# Fitting a Minibinder to a Xanthomonas Cation Transporter

The target is a cation transporter from Xanthomonas, possibly a single domain of it.

Target sequence: MNTASPENLMTRQGTQHGIPYTVVARQLERHRVVLEILQVDGQSVPLTGSPTFGSLQAALDIGSKLAEQSIGELVRTQALAHATPPGGASG

Starting binder sequence: SSAAERFKRFVEDVAKGLSSRDRLNFIALALQSMIPNPEVREKYAKRLAKAIRRDDPDEVIKVLEEIKEDEPDLAEVAEAAIEAVEEIRRERQ

Predicted starting complex, target first:
């Protein structure tokens, strides 16, 4: 059973600050590519209203930038949480 | 640098090669990816998708204003997104 054509899909995996991400783009037409899947740390990020791009490389590059930006903000948020003592430090 | 400044720089860098419609869509995706609570993220993603299908910056701004009010931790980023969408609105006039 075919779920997708491999010729129409390209996947890029990377890491940022030790957190893995995955980007999947699908070629819909000659110059229409959709960013189909964005995962950060194994969790899917919703892509409702996804933009289209002129190439698979563009979609993958922009998807990677979105993932890396999201990871950067997550890490900064976690650093701020460590600066505030949690209620369960002793125990 | 602040989260709002990083978001603006990110949007400006990516948006240079995008049509006005694709810029609006990209801003919405970029903002959504920064919402840590998945239930909140899904709620606003659905509403942003409706506004994006209409290609209507005013509707996108309405949703972003609600995010700013409901999510104080994202208020500065939501405001930066609003400013980016207002630039699109100005360009279309």
């Amino acid at each position: 059973m075919n779920t997708a054509s491999p010729e129409n899909l390209m996947t890029r995996q990377g890491t940022q600050h030790g957190i893995p991400y995955t980007v999947v783009a699908r070629q819909l037409e000659r110059h229409r590519v959709v960013l189909e899947i964005l995962q950060v740390d194994g969790q899917s990020v919703p892509l409702t209203g996804s933009p289209t791009f002129g190439s698979l490389q563009a979609a993958l590059d922009i998807g990677s930038k979105l993932a890396e930006q999201s990871i950067g903000e997550l890490v900064r948020t976690q650093a701020l949480a460590h600066a505030t003592p949690p209620g369960g430090a002793s125990g | 640098s602040s989260a709002a400044e990083r978001f603006k720089r990110f949007v400006e860098d990516v948006a240079k090669g995008l049509s006005s419609r694709d810029r609006l869509n990209f801003i919405a995706l970029a903002l959504q990816s920064m919402i840590p609570n998945p239930e909140v993220r899904e709620k606003y993603a659905k509403r942003l998708a409706k506004a994006i299908r209409r290609d209507d910056p005013d509707e996108v701004i309405k949703v972003l204003e609600e995010i700013k009010e409901d999510e104080p931790d994202l208020a500065e980023v939501a405001e930066a997104a609003i400013e980016a969408v207002e630039e699109i609105r100005r360009e279309r006039q």

The structures and binding effects described here are all computed predictions, which only experiments could confirm.

## Round 1: Arg6Glu/Ala30Phe

Both replacements are on the binder. Arg6, on helix 1, forms a salt bridge with the target's Glu73 and packs against Arg76, whose like charge is close by. Ala30, on helix 2, only grazes the target's Leu66.

The pair is neither favored nor disfavored by the calculation, so the incumbent stays. Glu6 has no steady contact with the target, while Phe30 packs on Leu66 and Gln69. The new aromatic packing may offset the lost salt bridge.

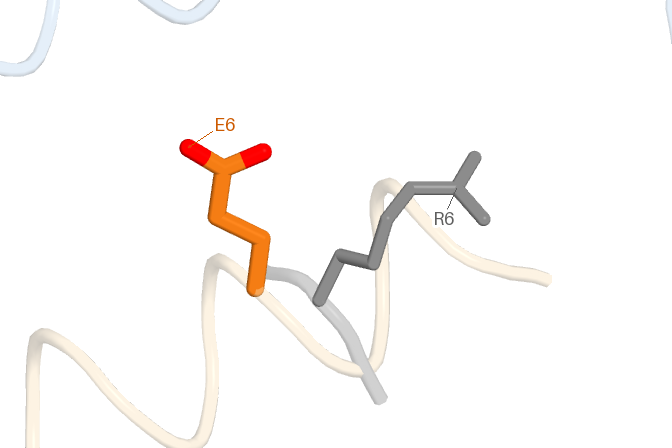
Close-up of Arg6Glu, the old binder laid onto the new pose, with the old side chain gray, the new one orange and target residues blue, though none is close enough to be drawn. Here and below, any dashes link polar atoms that lie close in one sampled model; the description keeps to bonds found in a majority of the models.

## Round 2: Phe7Gln/Asp22Tyr

Phe7, on the binder's helix 1, lightly touches the target's Gln69. Asp22, at the start of helix 2, has a similarly light contact with Thr52.

The calculation strongly disfavors this pair, and the incumbent is kept. The model no longer places the binder reliably, so no new contacts can be read. Phe7Gln removes a greasy aromatic ring and Asp22Tyr removes a negative charge; either loss could matter, and this round cannot separate them.

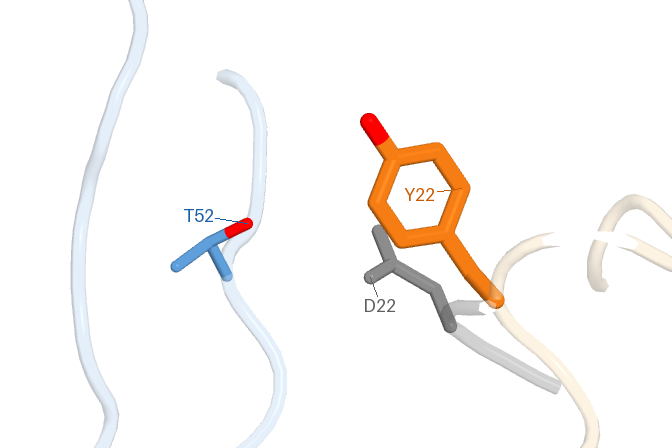
Close-up of Asp22Tyr, the variant laid onto the earlier design's pose, with the target's Thr52.

## Round 3: Arg6Asn/Ser33Glu

Arg6 again gives up its salt bridge to the target's Glu73, this time for a short, neutral side chain. Ser33, on the binder's helix 2, sits lightly against the target's Val45 and Ser70.

This pair too is strongly disfavored by the calculation, and neither replacement is carried forward. The predicted complex is too uncertain to show what Asn6 or Glu33 would touch. Placing a larger, charged side chain at position 33 may be part of the problem, but the blame cannot be assigned.

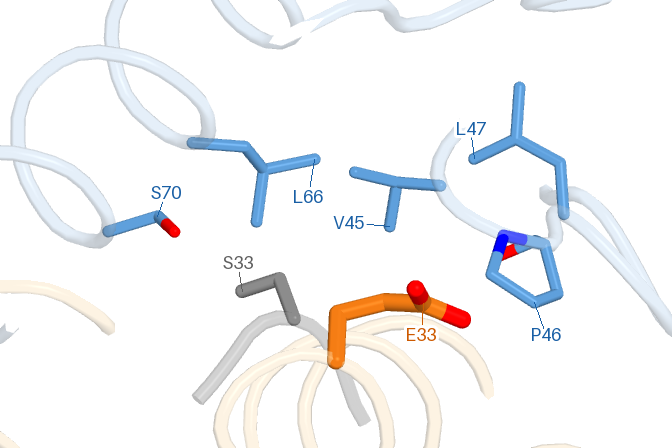
Close-up of Ser33Glu, the variant laid onto the earlier design's pose, with the target's Val45, Pro46, Leu47, Leu66 and Ser70.

## Round 4: Ala30Leu

Ala30 returns, now as a single replacement. In the incumbent, this small helix 2 residue just reaches the target's Leu66.

Leucine here is disfavored by the calculation, so alanine stays. The binding pose becomes unreliable, leaving no contacts to compare. Bulk alone is a poor explanation, since the larger Phe30 was tolerated alongside Arg6Glu.

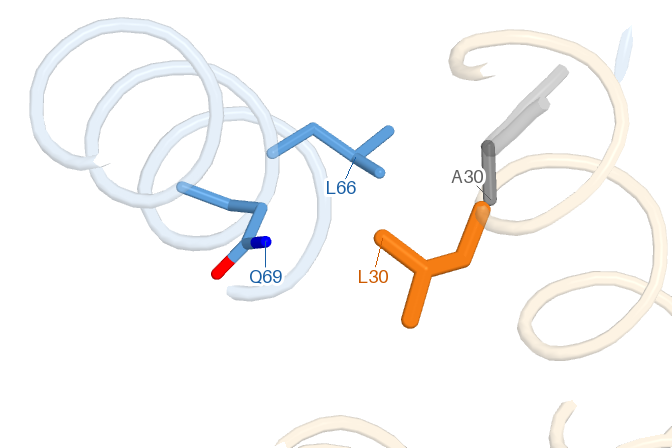
Close-up of Ala30Leu, with the target's Leu66 and Gln69.

## Round 5: Phe10Leu/Ala45Gly

Phe10, on the binder's helix 1, packs on the target's Lys65, Leu66 and Gln69. Ala45, on helix 3, lightly touches Pro46 and Thr48.

The pair is strongly favored by the calculation and becomes the incumbent, so Leu10 and Gly45 are carried forward. Leu10 packs on Gln69 alone, and Gly45 still grazes Thr48. Nearby, the binder's Asp13 gains a salt bridge with the target's Lys65, and Leu29 shifts its packing from Leu47 to Phe53. The smaller side chain at position 10 may leave room for this rearrangement, though the two replacements were not tested apart.

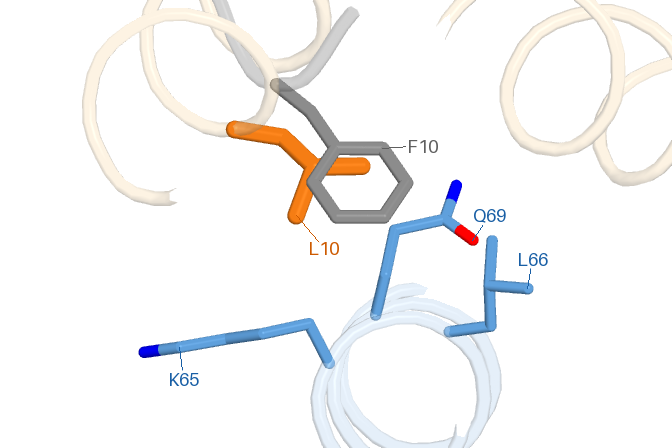
Close-up of Phe10Leu, with the target's Lys65, Leu66 and Gln69.

## Round 6: Gln32Arg

Gln32, on the binder's helix 2, lies near the target's Thr48 but scarcely touches it.

The calculation disfavors arginine at this position, and Gln32 remains. Yet Arg32 gains hydrogen bonds to Thr48 and to the backbone of Pro46. The contacts therefore do not explain the result; added hydrogen bonds do not guarantee stronger predicted binding.

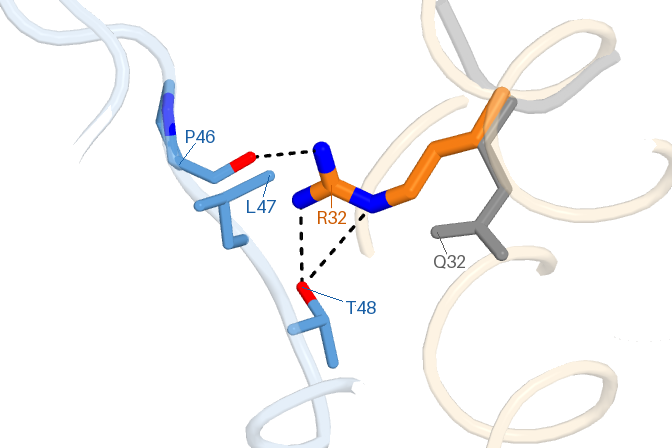
Close-up of Gln32Arg, with the target's Pro46, Leu47 and Thr48.

## Round 7: Phe26Leu/Gln32Phe

Phe26, on the binder's helix 2, packs its ring on the target's Ile62 and Leu66. Gln32 is again beside Thr48.

Together the replacements are disfavored by the calculation, and both are dropped. Leu26 keeps its packing on Ile62 but loses Leu66, while Phe32 does no more at Thr48 than glutamine did. The salt bridge between the binder's Asp13 and the target's Lys65 also disappears. A smaller hydrophobic surface at position 26 may contribute, but the pair leaves each share unknown.

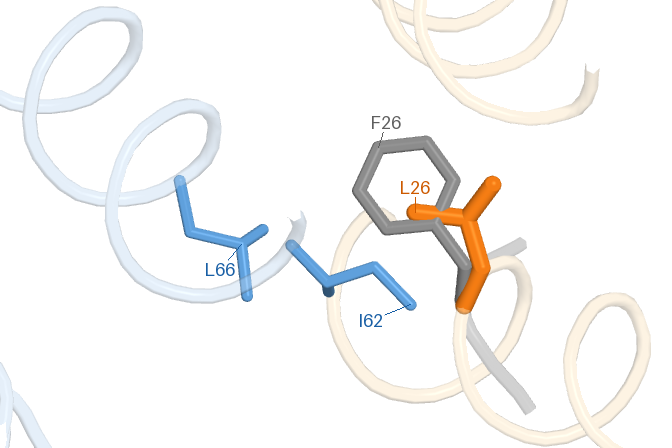
Close-up of Phe26Leu, with the target's Ile62 and Leu66.

## Round 8: Met34Leu

Met34, on the binder's helix 2, makes only slight contact with the target's Gln69 and Glu73.

Leucine is favored by the calculation, and Leu34 enters the incumbent. It packs on both Gln69 and Glu73. Elsewhere on the binder, Phe26 adds packing on Lys65, and the backbone of Ala30 hydrogen-bonds to Gln69. Leucine's compact, branched side chain probably suits this spot better than methionine's longer one.

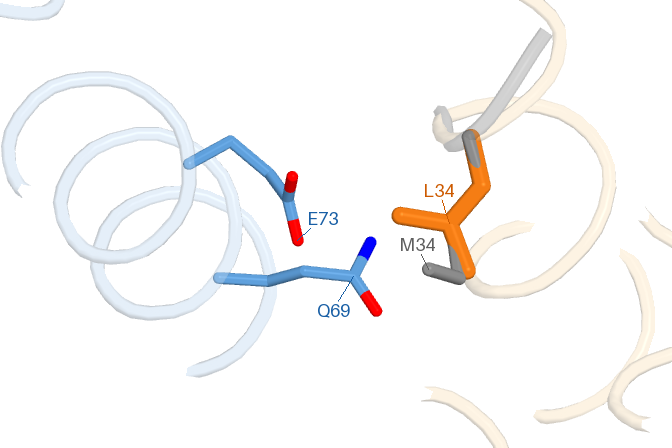
Close-up of Met34Leu, with the target's Gln69 and Glu73.

## Round 9: Asp22Lys

Asp22 is now tested alone. In the incumbent, it packs on the target's Phe53, and its side chain hydrogen-bonds to the backbone of Gly54.

Lysine is strongly disfavored by the calculation, so aspartate stays. No dependable pose remains from which to read Lys22's contacts. The likely cause is the exchange of a short, negative side chain for a long, positive one, which loses what aspartate offers this loop.

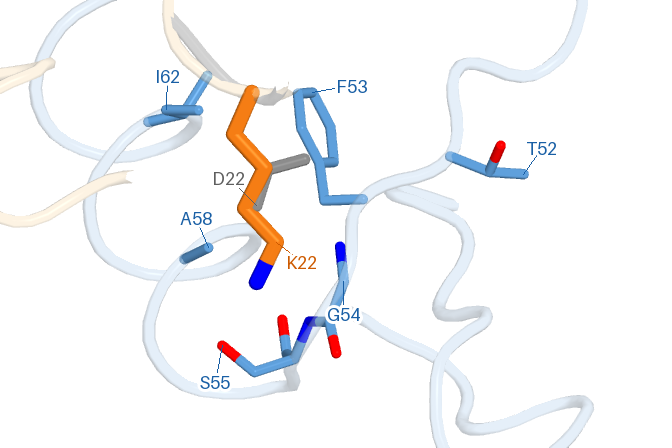
Close-up of Asp22Lys, the variant laid onto the earlier design's pose, with the target's Thr52, Phe53, Gly54, Ser55, Ala58 and Ile62.

## Round 10: Ala3Arg/Asn25Gln

Ala3, near the start of the binder's helix 1, has no steady contact with the target. Asn25, on helix 2, packs on the target's Phe53 and hydrogen-bonds to the backbone of Thr52.

The calculation favors the pair, so Arg3 and Gln25 join the incumbent. Arg3 forms a salt bridge with the target's Glu73. Gln25 keeps the contacts asparagine had and adds packing on Pro51. The binder's Arg21 also gains hydrogen bonds to Thr52, while Leu29 loses its packing on Phe53. Opposite charge at position 3 and extra length at position 25 are both plausible contributors, but they are not separated here.

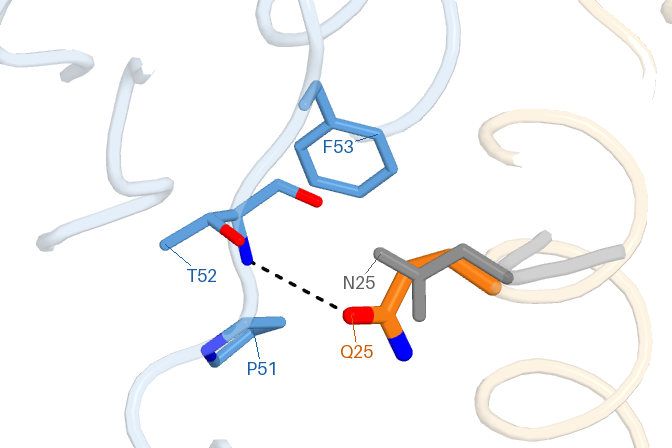
Close-up of Asn25Gln, with the target's Pro51, Thr52 and Phe53.

## Round 11: Gly17Ser/Gln32Glu

Gly17, on the binder's helix 1, has no steady contact with the target, and Gln32 still skims Thr48.

The calculation shows no clear preference, and the incumbent is unchanged. Ser17 also stays clear of the target, whereas Glu32 hydrogen-bonds to Thr48. The binder's Arg6 gains a salt bridge with Glu73, and its Lys46 packs on Thr48. These extra polar contacts may simply replace interactions with water, bringing little net gain.

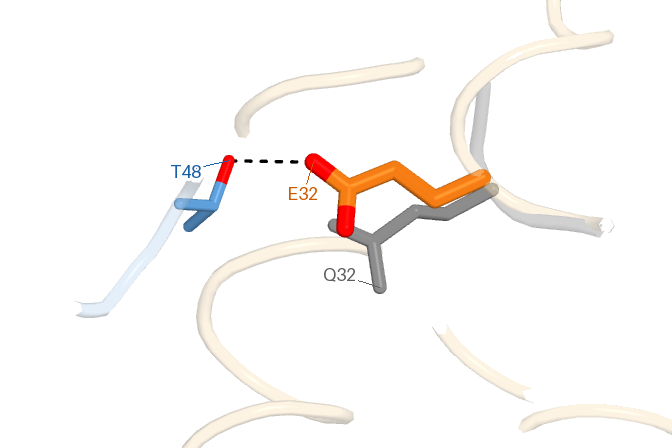
Close-up of Gln32Glu, with the target's Thr48.

## Round 12: Leu10Val

Leu10, on the binder's helix 1, now packs on the target's Lys65 and Gln69.

Valine is neither favored nor disfavored by the calculation, so leucine stays. The shorter Val10 keeps Lys65 but loses Gln69. Around it, the binder's Arg3 replaces Arg6 in packing against the like-charged Arg76, and Leu29 regains Phe53. Such shifts may compensate for the smaller side chain.

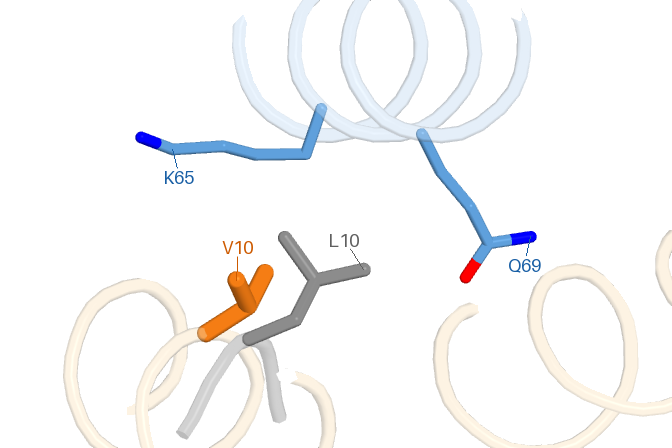
Close-up of Leu10Val, with the target's Lys65 and Gln69.

## Round 13: Glu42His

Glu42, on the binder's helix 3, hydrogen-bonds to the target's Thr48.

Histidine makes no clear difference to the calculation, and the incumbent is retained. His42 only brushes Thr48, while the binder's Arg6 gains a salt bridge with Glu73. The original hydrogen bond seems to add little, or its loss is balanced elsewhere.

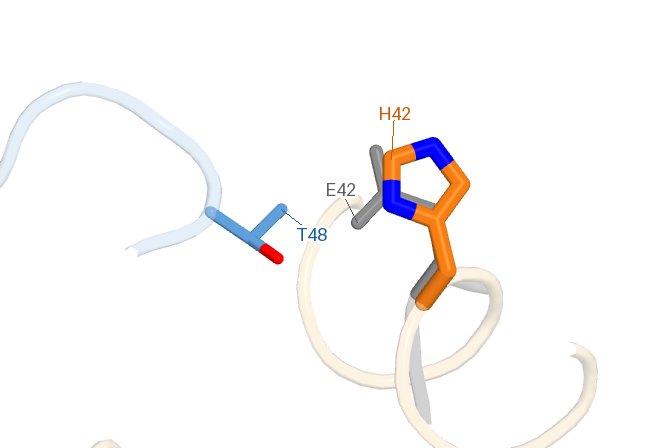
Close-up of Glu42His, with the target's Thr48.

## Round 14: Tyr44Phe

Tyr44, on the binder's helix 3, has no steady contact with the target. This replacement removes its hydroxyl group but keeps the ring.

The calculation is indifferent, and Tyr44 stays. Phe44 does not reach the target either, which fits the lack of effect.

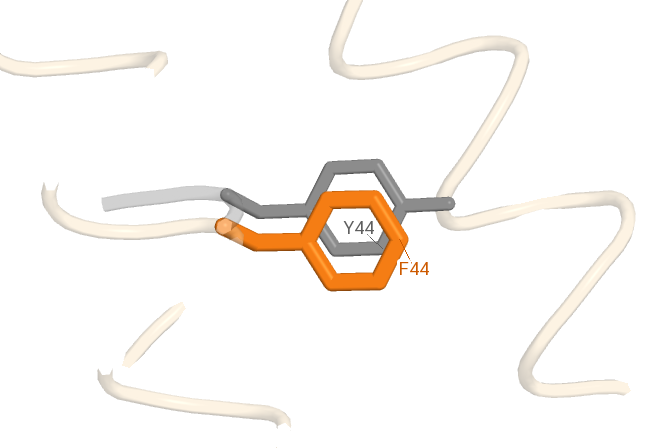
Close-up of Tyr44Phe, with no target residue close enough to be drawn.

## Round 15: Asp22Trp/Ala30Ile

Asp22 still packs on the target's Phe53 and hydrogen-bonds to the backbone of Gly54. Ala30 contributes a hydrogen bond from its own backbone to the target's Gln69.

This pair is strongly disfavored by the calculation, and the incumbent holds. The pose is again too uncertain for contacts to be assigned. Trp22 lacks aspartate's negative charge, as did Lys22, which makes position 22 a likely source of the loss; Ile30 may add to it.

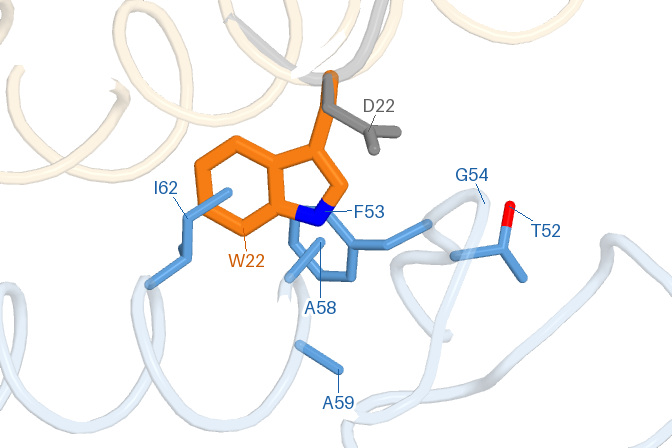
Close-up of Asp22Trp, the variant laid onto the earlier design's pose, with the target's Thr52, Phe53, Gly54, Ala58, Ala59 and Ile62.

## Round 16: Gln32Glu/Arg53Lys

Gln32Glu reappears with a new partner. Gln32 barely meets the target's Thr48, and Arg53, on the binder's helix 3, has no steady target contact.

The result is again neutral in the calculation, and neither replacement is kept. Glu32 hydrogen-bonds to Thr48, while Lys53 remains away from the target. Keeping the positive charge at position 53 makes this a mild exchange.

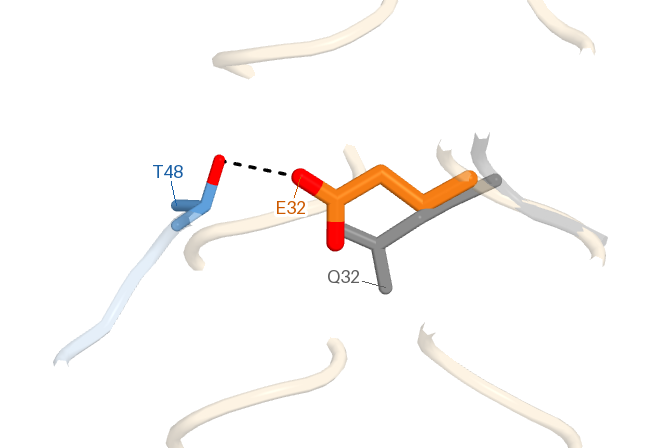
Close-up of Gln32Glu, with the target's Thr48.

## Round 17: Leu10Gln/Arg21His

Leu10 packs on the target's Lys65 and Gln69. Arg21, on the binder's helix 2, hydrogen-bonds to Thr52 through both that residue's backbone and its side chain.

The pair is neither favored nor disfavored by the calculation, so the incumbent stands. Gln10 exchanges packing for a hydrogen bond to Gln69, and His21 hardly touches Thr52. Position 10 appears able to accept a polar side chain, although a combined result could hide opposing effects.

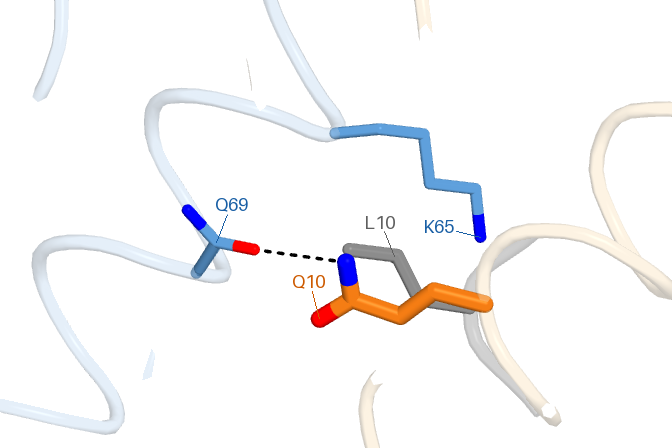
Close-up of Leu10Gln, with the target's Lys65 and Gln69.

## Round 18: Leu10Met/Asp13Ala

Leu10 is paired this time with Asp13, a helix 1 residue of the binder that forms a salt bridge with the target's Lys65.

The calculation registers no clear change, and both original residues stay. Met10 packs on Lys65 and Gln69 just as leucine does, but Ala13 has no steady target contact. The salt bridge may therefore contribute little overall, unless methionine offsets its loss.

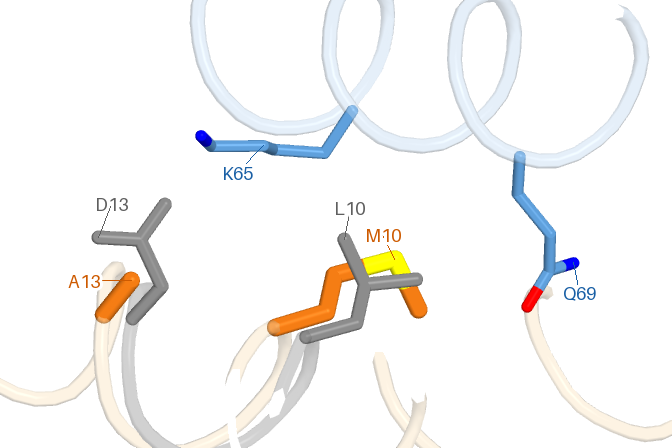
Close-up of Leu10Met/Asp13Ala, with the target's Lys65 and Gln69.

## Round 19: Arg6Ile/Lys46Gln

Arg6 packs on the target's Arg76 despite their like charges. Lys46, on the binder's helix 3, makes slight contact with Thr48.

The calculation does not distinguish this pair from the incumbent, which is retained. Ile6 loses contact with the target, but the binder's Arg3 moves in against Arg76. Gln46 packs on Thr48, while Leu10 gives up Lys65. Removing one of two like charges may cost little here.

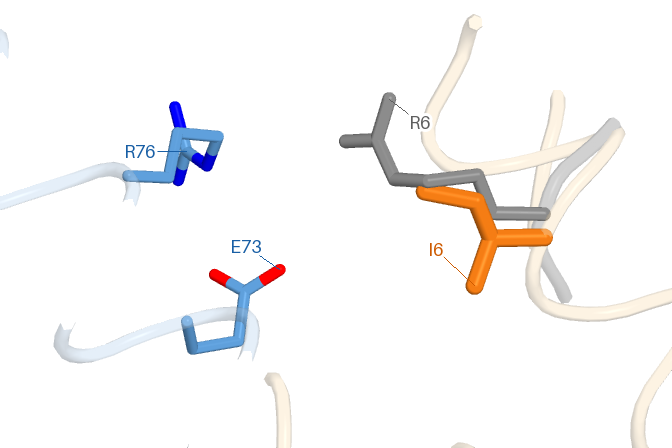
Close-up of Arg6Ile, with the target's Glu73 and Arg76.

## The Overall Best Design

The best design is the incumbent from Round 10, carrying Ala3Arg, Phe10Leu, Asn25Gln, Met34Leu and Ala45Gly. The calculation strongly favors it over the starting binder.

Final binder sequence: SSRAERFKRLVEDVAKGLSSRDRLQFIALALQSLIPNPEVREKYGKRLAKAIRRDDPDEVIKVLEEIKEDEPDLAEVAEAAIEAVEEIRRERQ

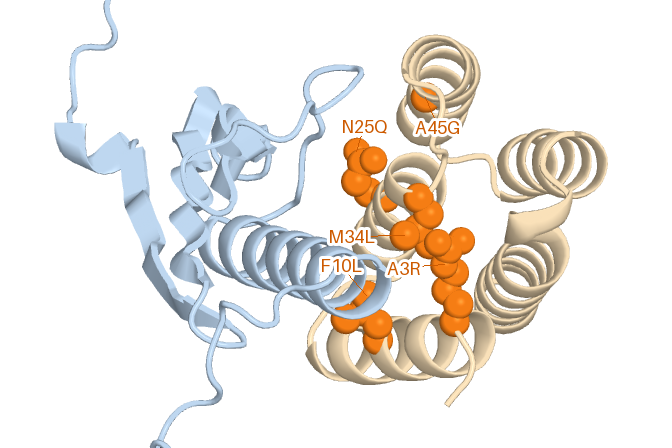
The whole final complex, with the target pale blue, the binder pale orange and the side chains that differ from the start shown as orange spheres.

## What This Target Wants from a Binder

The predictions favor a binder whose helix 2 carries much of the interface. Position 22 has the clearest requirement: keep aspartate, which meets the target's Phe53 and Gly54. Lysine alone is strongly disfavored, and tyrosine and tryptophan both appear in strongly disfavored pairs. At position 25, glutamine suits the loop around Pro51, Thr52 and Phe53, though its benefit was seen only together with Arg3.

For the target's helical surface, the predictions favor leucine at position 34, against Gln69 and Glu73. Phenylalanine at position 26 is the safer choice beside Ile62, Lys65 and Leu66, since leucine there was disfavored, though only in a pair. Position 30 is best left as alanine: leucine alone is disfavored, while phenylalanine was tolerated in a pair.

Helix 1 is more forgiving. Leucine at position 10 arrived in a strongly favored pair, yet valine matches it, and glutamine and methionine do so in pairs. Arginine at position 3 can meet Glu73's negative charge. Position 6 accepts glutamate or isoleucine in neutral pairs, while asparagine remains unresolved.

Finally, avoid arginine at position 32 despite its added hydrogen bonds; glutamate there is merely neutral. The broader lesson is to look for side chains whose size and charge suit their surroundings, and not to judge a replacement by the contacts it gains alone.